# Reviewing a nanobody against a Halomonas HEPN domain protein

The site on this HEPN domain-containing protein from Halomonas is mostly helical and chemically mixed. Exposed valines and a leucine sit among glutamines and charges of both signs, so a binder has to cover nonpolar surface while satisfying the polar groups beside it.

Target sequence: MKQEDLQKLSEAILDMDSEAAYRSAISRSYYSAFHAIRELTSDAILDKAPQGSHAVLTAKLESQYGKAIAKHFHKMKRARNSADYDLHKTFFRKDATRMFSDRRFLLDQVAVVHKDLKDNKEEG

Starting nanobody: DVQLQASGGGSVQAGGSLRLSCVASQNIVEDFAMGWYRQVPGSQRERVALIASGRRKYAGSVEGRFTISRDNAKNSIYLQMNNLKPEDSAVYYCRALTLPNYWGQGTQVTVSS

Structure prediction before any mutation:
């Protein structure tokens, strides 16, 4: 299963057009982004973070890709936490489509920097 | 939107040093990855150095001779170039690795034998 399959599922879930569907779509889209970032930045660093993989990925993004990219990823996580756990908040279809846009933007930002980092790995 | 102004180029004999500067018109140097690139006529731009918050990367041909740095208060990055060689002659450009990308206008470095 590829991270894009989670995004395709998220888009299909959104068509159910209920608040539970919007919340679920947000969660699937976030995890699609999470796994994409994990794959692009993969080394053994994730296995050392007992408190959660998001914190390790956020620190790596900040260190190697820049503060703005890391802040954007963290904001996406907070939105996913709210969708998963805040049952008193009302979610709309636009909240899910905002997560889809956030995912695209994050992946495009990371790709710009990743291309340069990948080209330099041989010199490590 | 964002303007990058590169400076500090010039002519120098082999073995010499130069320091390039790049100033951004907006406060982006602290938050985004920044880089130096170079180009000789007829070739594609070559990545020379990249800086992010916790990491610096260099092309193998300049490793140990060039140092990228930044000053967040001045919204600037620098390239210290030591032990220059004729093959380092090029137009040097700074870049903000944002979306969209922003490029400086370039500064010429000429190293003579």
């Amino acid at each position: 299963m590829k991270q894009e399959d989670l995004q395709k599922l998220s888009e299909a879930i959104l068509d159910m057009d209920s608040e539970a569907a919007y919340r679920s779509a947000i969660s699937r889209s976030y995890y699609s982004a999470f796994h994409a970032i994990r794959e692009l930045t993969s080394d053994a660093i994730l296995d050392k973070a007992p408190q959660g993989s998001h914190a390790v990925l956020t620190a790596k993004l900040e260190s190697q890709y820049g503060k703005a990219i890391a802040k954007h990823f963290h904001k996406m996580k907070r939105a996913r936490n709210s969708a998963d756990y805040d049952l008193h908040k009302t979610f709309f279809r636009k909240d899910a489509t905002r997560m889809f846009s956030d995912r695209r933007f994050l992946l495009d930002q990371v790709a710009v920097v990743h291309k340069d980092l990948k080209d330099n790995k041989e010199e490590g | 939107d964002v303007q990058l102004q590169a400076s500090g180029g010039g002519s120098v004999q082999a073995g010499g040093s130069l320091r390039l500067s790049c100033v951004a018109s907006q406060n982006i140097v602290e938050d985004f990855a920044m880089g130096w690139y170079r180009q000789v006529p007829g070739s594609q731009r070559e990545r020379v150095a990249l800086i992010a918050s916790g990491r610096r990367k260099y092309a193998g041909s300049v490793e140990g001779r060039f140092t990228i740095s930044r000053d967040n208060a001045k919204n600037s990055i620098y390239l210290q170039m030591n032990n220059l060689k004729p093959e380092d002659s090029a137009v040097y450009y700074c870049r903000a690795l944002t979306l969209p990308n922003y490029w400086g206008q370039g500064t010429q470095v000429t190293v003579s034998s």

All structures and binding effects described here are inferred by computation, not measured. Residues are numbered sequentially along each chain, not by an antibody scheme.

In the starting model, the binder's CDR1 and CDR2 meet the target stretch from E62 to A68, while CDR3 lies along the helix bearing target Q109, V112, V113 and D116. Binder Y37 and R47, in the framework, and R95 all engage target D116. Each round edits the best design so far, called the template.

## Round 1: S53D/K57I

In CDR2, S53 hydrogen-bonds to the backbone of target E62, and K57 rests against target L117. Versus the template, S53D/K57I is predicted to bind far worse.

The variant has no reliable placement, so there are no contacts to interpret. An aspartate beside target E62 could be repelled, but the edits are not separated.

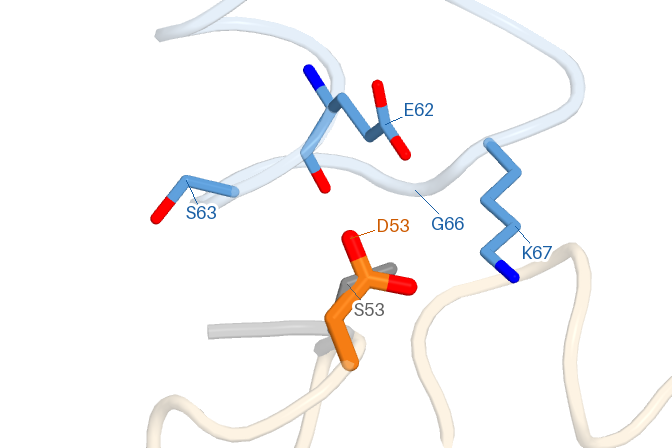
S53D, laid onto the template's pose near target E62, S63, G66 and K67, with the old side chain gray, the new one orange and target residues blue. The close-ups each come from a single predicted structure, whose polar contacts are dashed; the description keeps to bonds found in a majority of the models.

## Round 2: A33I

A33 in CDR1 touches target V113. The A33I variant's modelled grip is much looser than before.

No dependable complex emerges. Isoleucine suits a valine chemically, so the likelier problem is too little room for a branched side chain.

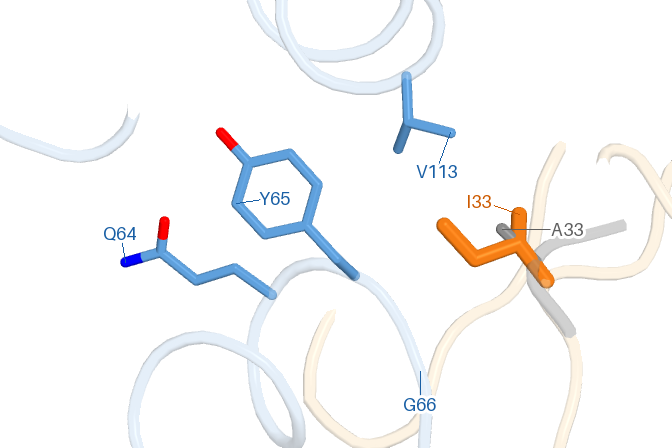
A33I with target Q64, Y65, G66 and V113.

## Round 3: L50I/K57I

L50 and K57, both in CDR2, contact target L117. The binder is changed by L50I/K57I, with no net effect on predicted binding.

I57 keeps the contact with target L117, while I50 shifts toward target D116. The lysine's charge appears dispensable. The template stays as it is.

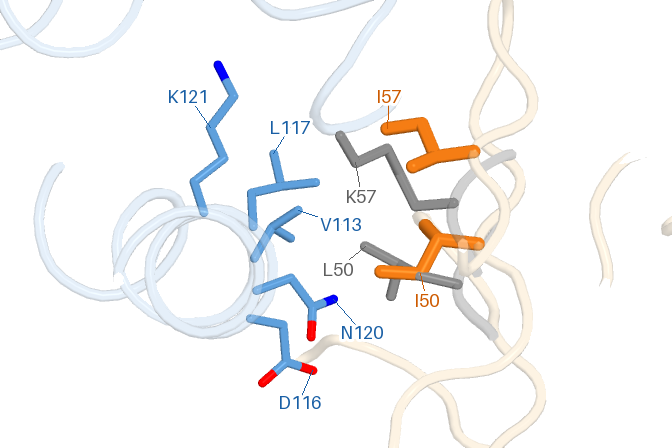
L50I and K57I with target V113, D116, L117, N120 and K121.

## Round 4: A59Y/L97F

A59 in CDR2 has no lasting contact, whereas L97 in CDR3 lies against target V112, V113 and D116. The computed affinity conferred by A59Y/L97F trails the template's by a wide margin.

The binding mode becomes uncertain. A rigid ring at 97 may crowd the helix, though the tyrosine could also be responsible.

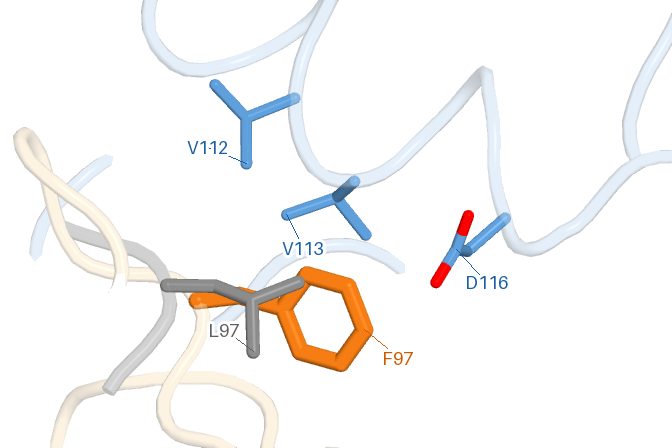
L97F with target V112, V113 and D116.

## Round 5: L50H

L50 makes a nonpolar contact with target L117. Against the template, the L50H variant ties on predicted affinity.

H50 still touches target L117 and hydrogen-bonds to D116 and the Q64 backbone, but binder L97 loses target V113. The new bonds may only repay that loss and the cost of stripping water from histidine. The edit is not kept.

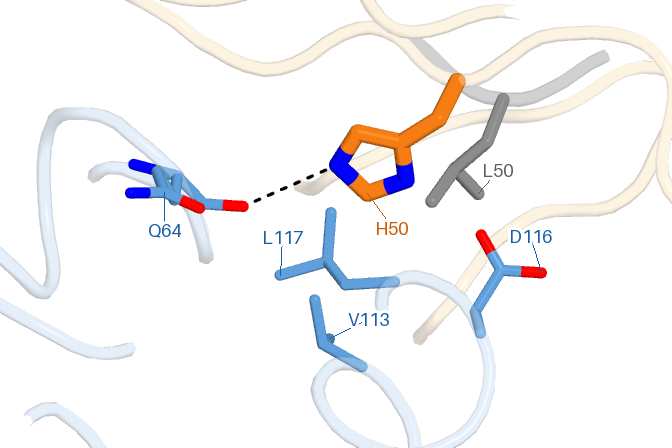
L50H with target Q64, V113, D116 and L117.

## Round 6: N101G

N101 in CDR3 only grazes target V112. Computed against the template, N101G is strongly negative for binding.

The model cannot settle on a pose, and so faint a contact does not explain why. Glycine may loosen the loop that presents binder L97 and L99.

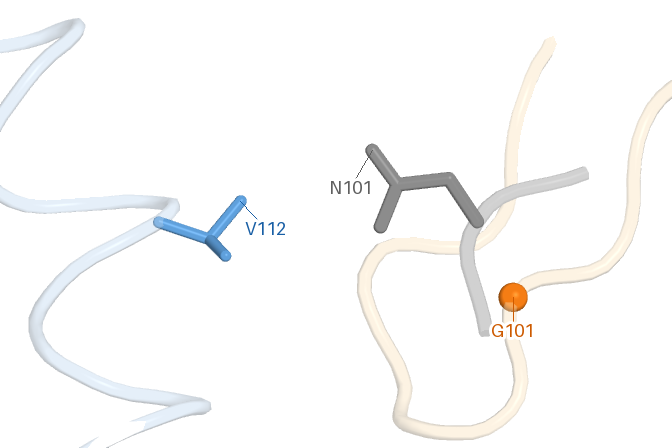
N101G with target V112.

## Round 7: G54L/L99F

G54 in CDR2 shares a main-chain hydrogen bond with target S63, and L99 in CDR3 covers target D108, Q109 and V112. Versus the template, G54L/L99F is expected to bind far worse.

No trustworthy arrangement is found. Both edits add bulk, and either could disturb the fit.

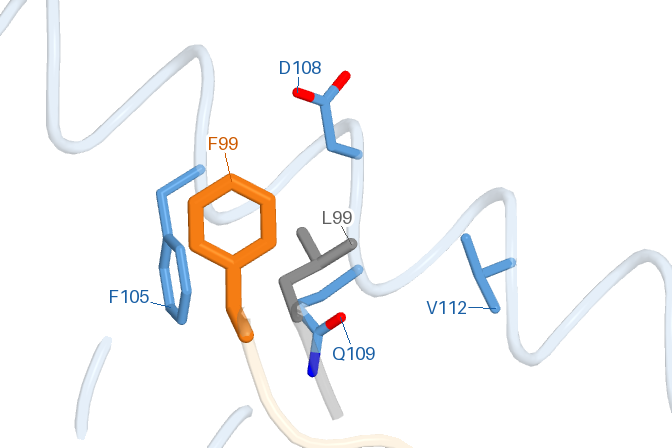
L99F with target F105, D108, Q109 and V112.

## Round 8: G54M/L99T

These edits again replace the glycine bonded to target S63 and the leucine over target D108, Q109 and V112. The G54M/L99T variant's predicted grip is looser than before.

M54 holds no lasting contact, and T99 trades the broad coverage for hydrogen bonds to target Q109. Since both replacements of G54 accompany losses, this turn may need glycine's backbone freedom, although neither is tested alone.

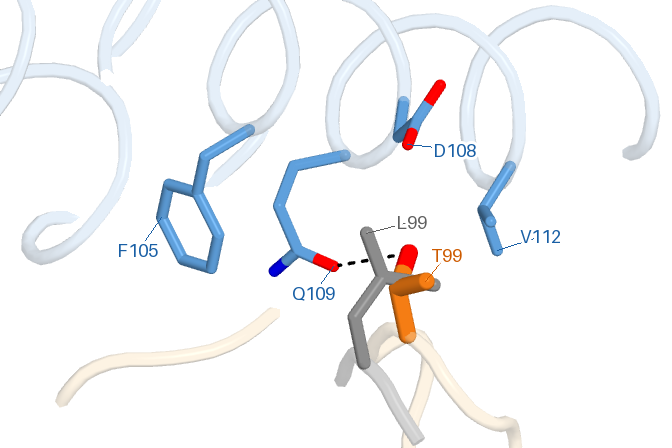
L99T with target F105, D108, Q109 and V112.

## Round 9: A52L/L99N

A52 in CDR2 touches target Q64, and L99 spans target D108, Q109 and V112. With A52L/L99N, the modelled result is no net effect on binding.

L52 stays against target Q64, and N99 contacts target Q109 with a backbone hydrogen bond. Binder D31 gains contact with target A68, while binder L50 and R55 lose target L117 and Q64, respectively. The changes may cancel, and neither edit is kept. Position 99 can evidently be polar in this pairing.

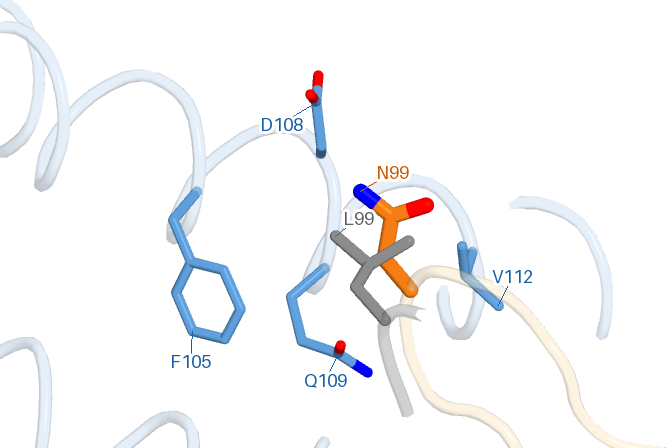
L99N with target F105, D108, Q109 and V112.

## Round 10: Y58N

Y58 in CDR2 makes no persistent contact with the target. The predicted affinity conferred by Y58N roughly equals the template's.

N58 finds no partner either, which probably explains the indifference. The template is unchanged.

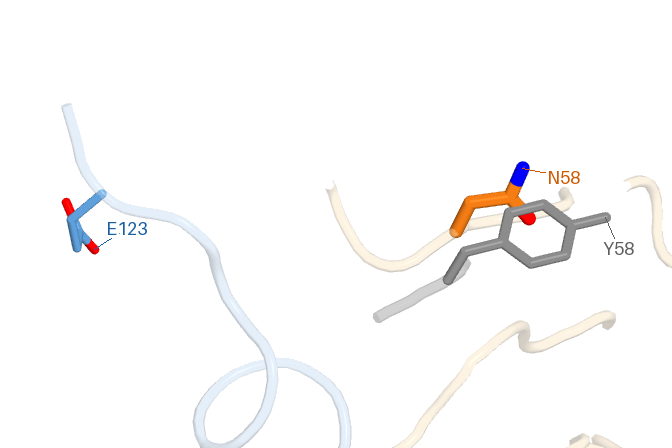
Y58N with target E123.

## Round 11: Y58I

The same unengaged tyrosine now becomes aliphatic. Against the template, Y58I ties on computed affinity.

I58 also stays clear of the target. Aromatic, polar and aliphatic residues perform alike here, and the tyrosine remains.

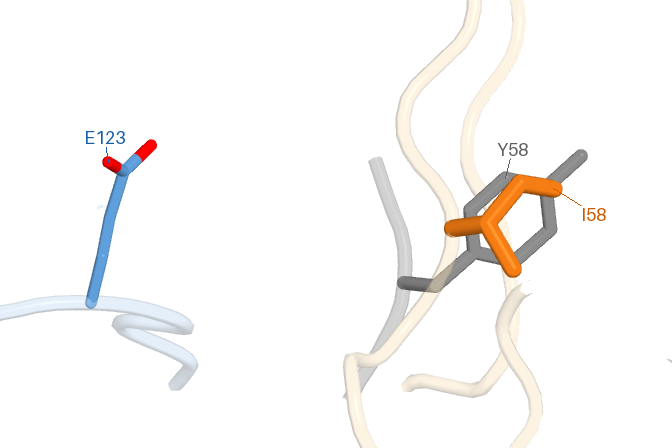
Y58I with target E123.

## Round 12: R55Q

R55 in CDR2 leans on target Q64. Computed against the template, R55Q is positive for binding.

Q55 keeps that contact and adds a main-chain hydrogen bond with target S63. The arginine had no salt bridge, and a smaller, neutral residue may let the turn settle closer. R55Q enters the template.

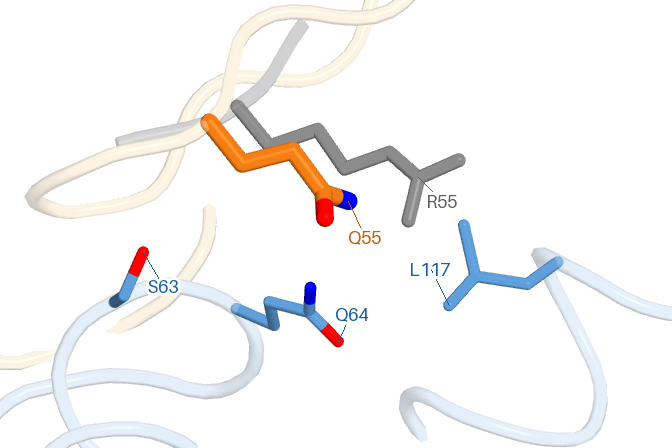
R55Q with target S63, Q64 and L117.

## Round 13: L97H/L99I

L97 now contacts target V113 and D116, and L99 contacts target D108, Q109 and V112. Versus the template, L97H/L99I is predicted to bind far worse.

The complex is left poorly defined. As in round 4, a ring at 97 accompanies a large loss, but the altered branching at 99 may also matter.

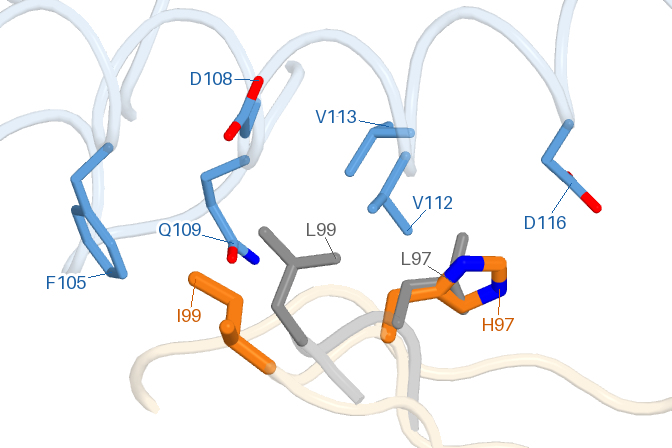
L97H and L99I, laid onto the template's pose, with target F105, D108, Q109, V112, V113 and D116.

## Round 14: E30L

E30 in CDR1 lies along target K67 and forms a salt bridge with it. The E30L variant's modelled grip is looser than before.

L30 still touches target K67 and makes a main-chain bond to it. Binder A33 and T98 gain hydrogen bonds to target Y65 and Q109, respectively. These additions apparently cannot replace the charge pair.

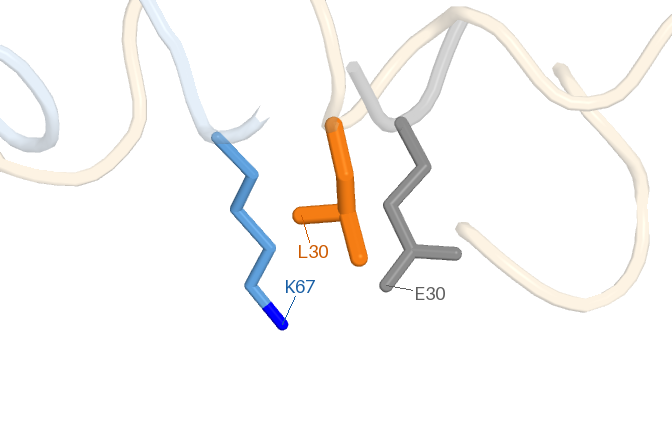
E30L with target K67.

## Round 15: K57P/L99E

K57 touches target L117, and L99 sits over target D108, Q109 and V112. The binder is changed by K57P/L99E, and a large predicted impairment follows.

No credible pose remains. Proline could distort the backbone at 57, and glutamate could be repelled by target D108; the pairing leaves the cause open.

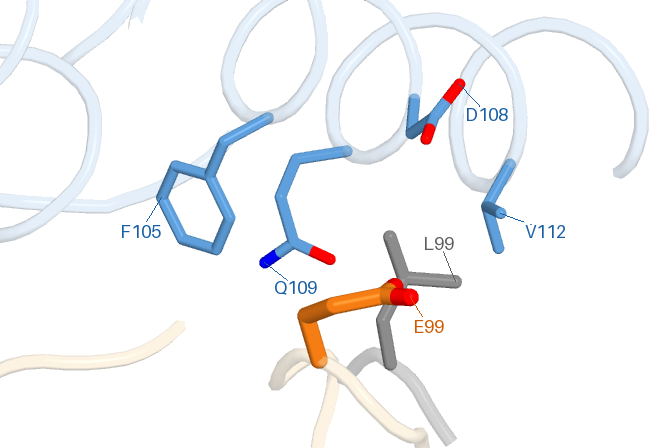
L99E with target F105, D108, Q109 and V112.

## Round 16: L50I

In the current template, L50 only brushes target D116 and L117. The expected affinity conferred by L50I exceeds the template's.

I50 sits against target D116, and binder A33 regains target V113, though binder L97 loses target D116. Isoleucine may fill space that leucine no longer fills well. That would fit round 3, where leucine was still engaged and the swap, paired with K57I, gained nothing. L50I is carried forward.

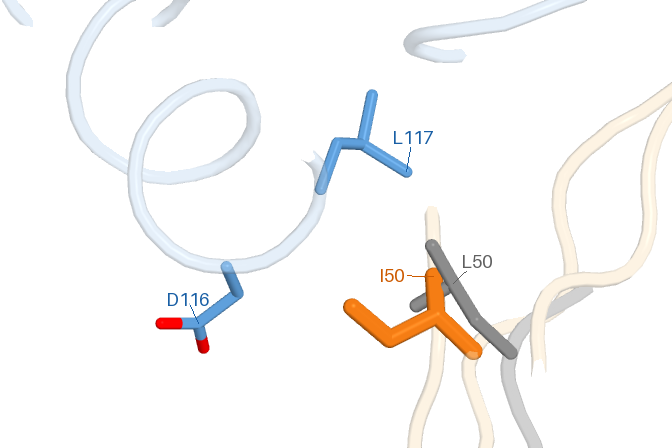
L50I with target D116 and L117.

## Round 17: S53D/K57I

The pair from round 1 returns, with S53 bonded to the backbone of target E62 and K57 against target L117. Against the template, this variant wins on predicted affinity.

D53 forms a salt bridge with target K67 and a main-chain bond with target S63, despite the nearby negative charge of E62. I57 retains target L117, and binder R47 gains a hydrogen bond to the target D116 backbone. The salt bridge is a plausible contributor, but neither edit is isolated.

Only R55Q and L50I distinguish this background from round 1. They may seat CDR2 so that the aspartate can reach the lysine. Both new edits join the template.

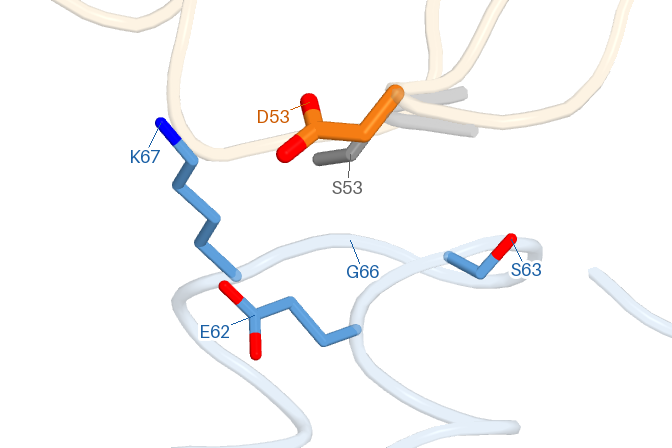
S53D with target E62, S63, G66 and K67.

## Round 18: Q55S/A59I

Q55 rests on target Q64, while A59 has no regular partner. Computed against the template, Q55S/A59I is positive for binding.

S55 keeps target Q64 and hydrogen-bonds to the target S63 backbone; I59 remains unengaged. The contacts point to the serine, though an indirect effect of the isoleucine is possible. Both are kept.

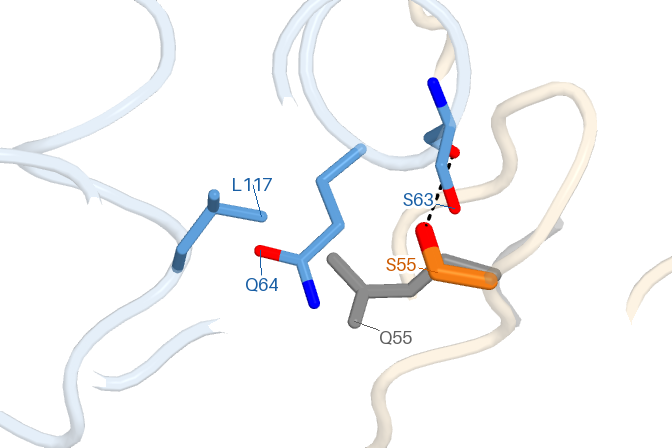
Q55S with target S63, Q64 and L117.

## Round 19: E30D/A33P

E30 pairs with target K67, and A33 touches target V113. Versus the template, E30D/A33P is predicted to bind worse.

D30 preserves the salt bridge, and P33 contacts target Y65, G66 and V113. Binder I57 picks up target L117, but binder S55 loses target Q64, and binder R70 approaches the like charge of target K67. The shorter acid or the rigid proline may shift the binder unfavorably. Neither is kept.

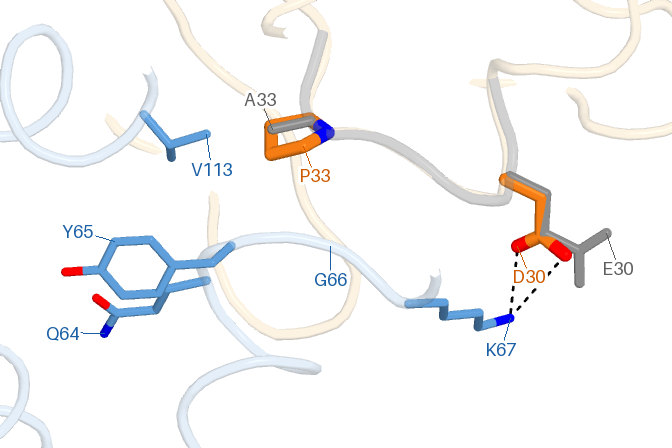
E30D and A33P with target Q64, Y65, G66, K67 and V113.

## The resulting design

The best design is the round 18 template, carrying L50I/S53D/R55S/K57I/A59I relative to the start. It is predicted to bind far better than the starting nanobody, with a confidently modelled interface.

Final sequence: DVQLQASGGGSVQAGGSLRLSCVASQNIVEDFAMGWYRQVPGSQRERVAIIADGSRIYIGSVEGRFTISRDNAKNSIYLQMNNLKPEDSAVYYCRALTLPNYWGQGTQVTVSS

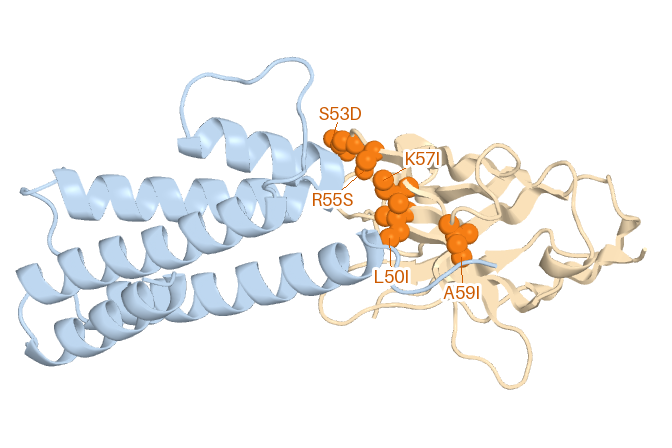
The whole final complex, with the target pale blue, the binder pale orange and side chains that differ from the start as orange spheres.

## What this target wants

The predictions favor acidic binder residues around target K67: glutamate at 30 and, once positions 50 and 55 have been changed, aspartate at 53. Target S63 and Q64 suit a compact CDR2 turn, with glycine at 54 and a neutral polar residue at 55. Main-chain bonds from binder D31 to target K67 and A68 complete this side.

On the other helix, the models favor alanine at 33 and leucine at 97 against target V113, with isoleucine at 50 beside target D116 and L117. Leucine at 99 covers target F105, D108, Q109 and V112, although asparagine is tolerated alongside A52L. Binder Y37, R47 and R95 supply polar partners for target D116 and D119, but none is tested by an edit. Position 58 offers little.

The single edits argue against isoleucine at 33, glycine at 101 and removing the acid at 30. Paired edits also caution, less certainly, against rings at 97, bulk at 54 and the K57P/L99E combination. Extra hydrogen bonds do not guarantee a predicted gain, and edits that fail on one template can be favored after their neighbors change.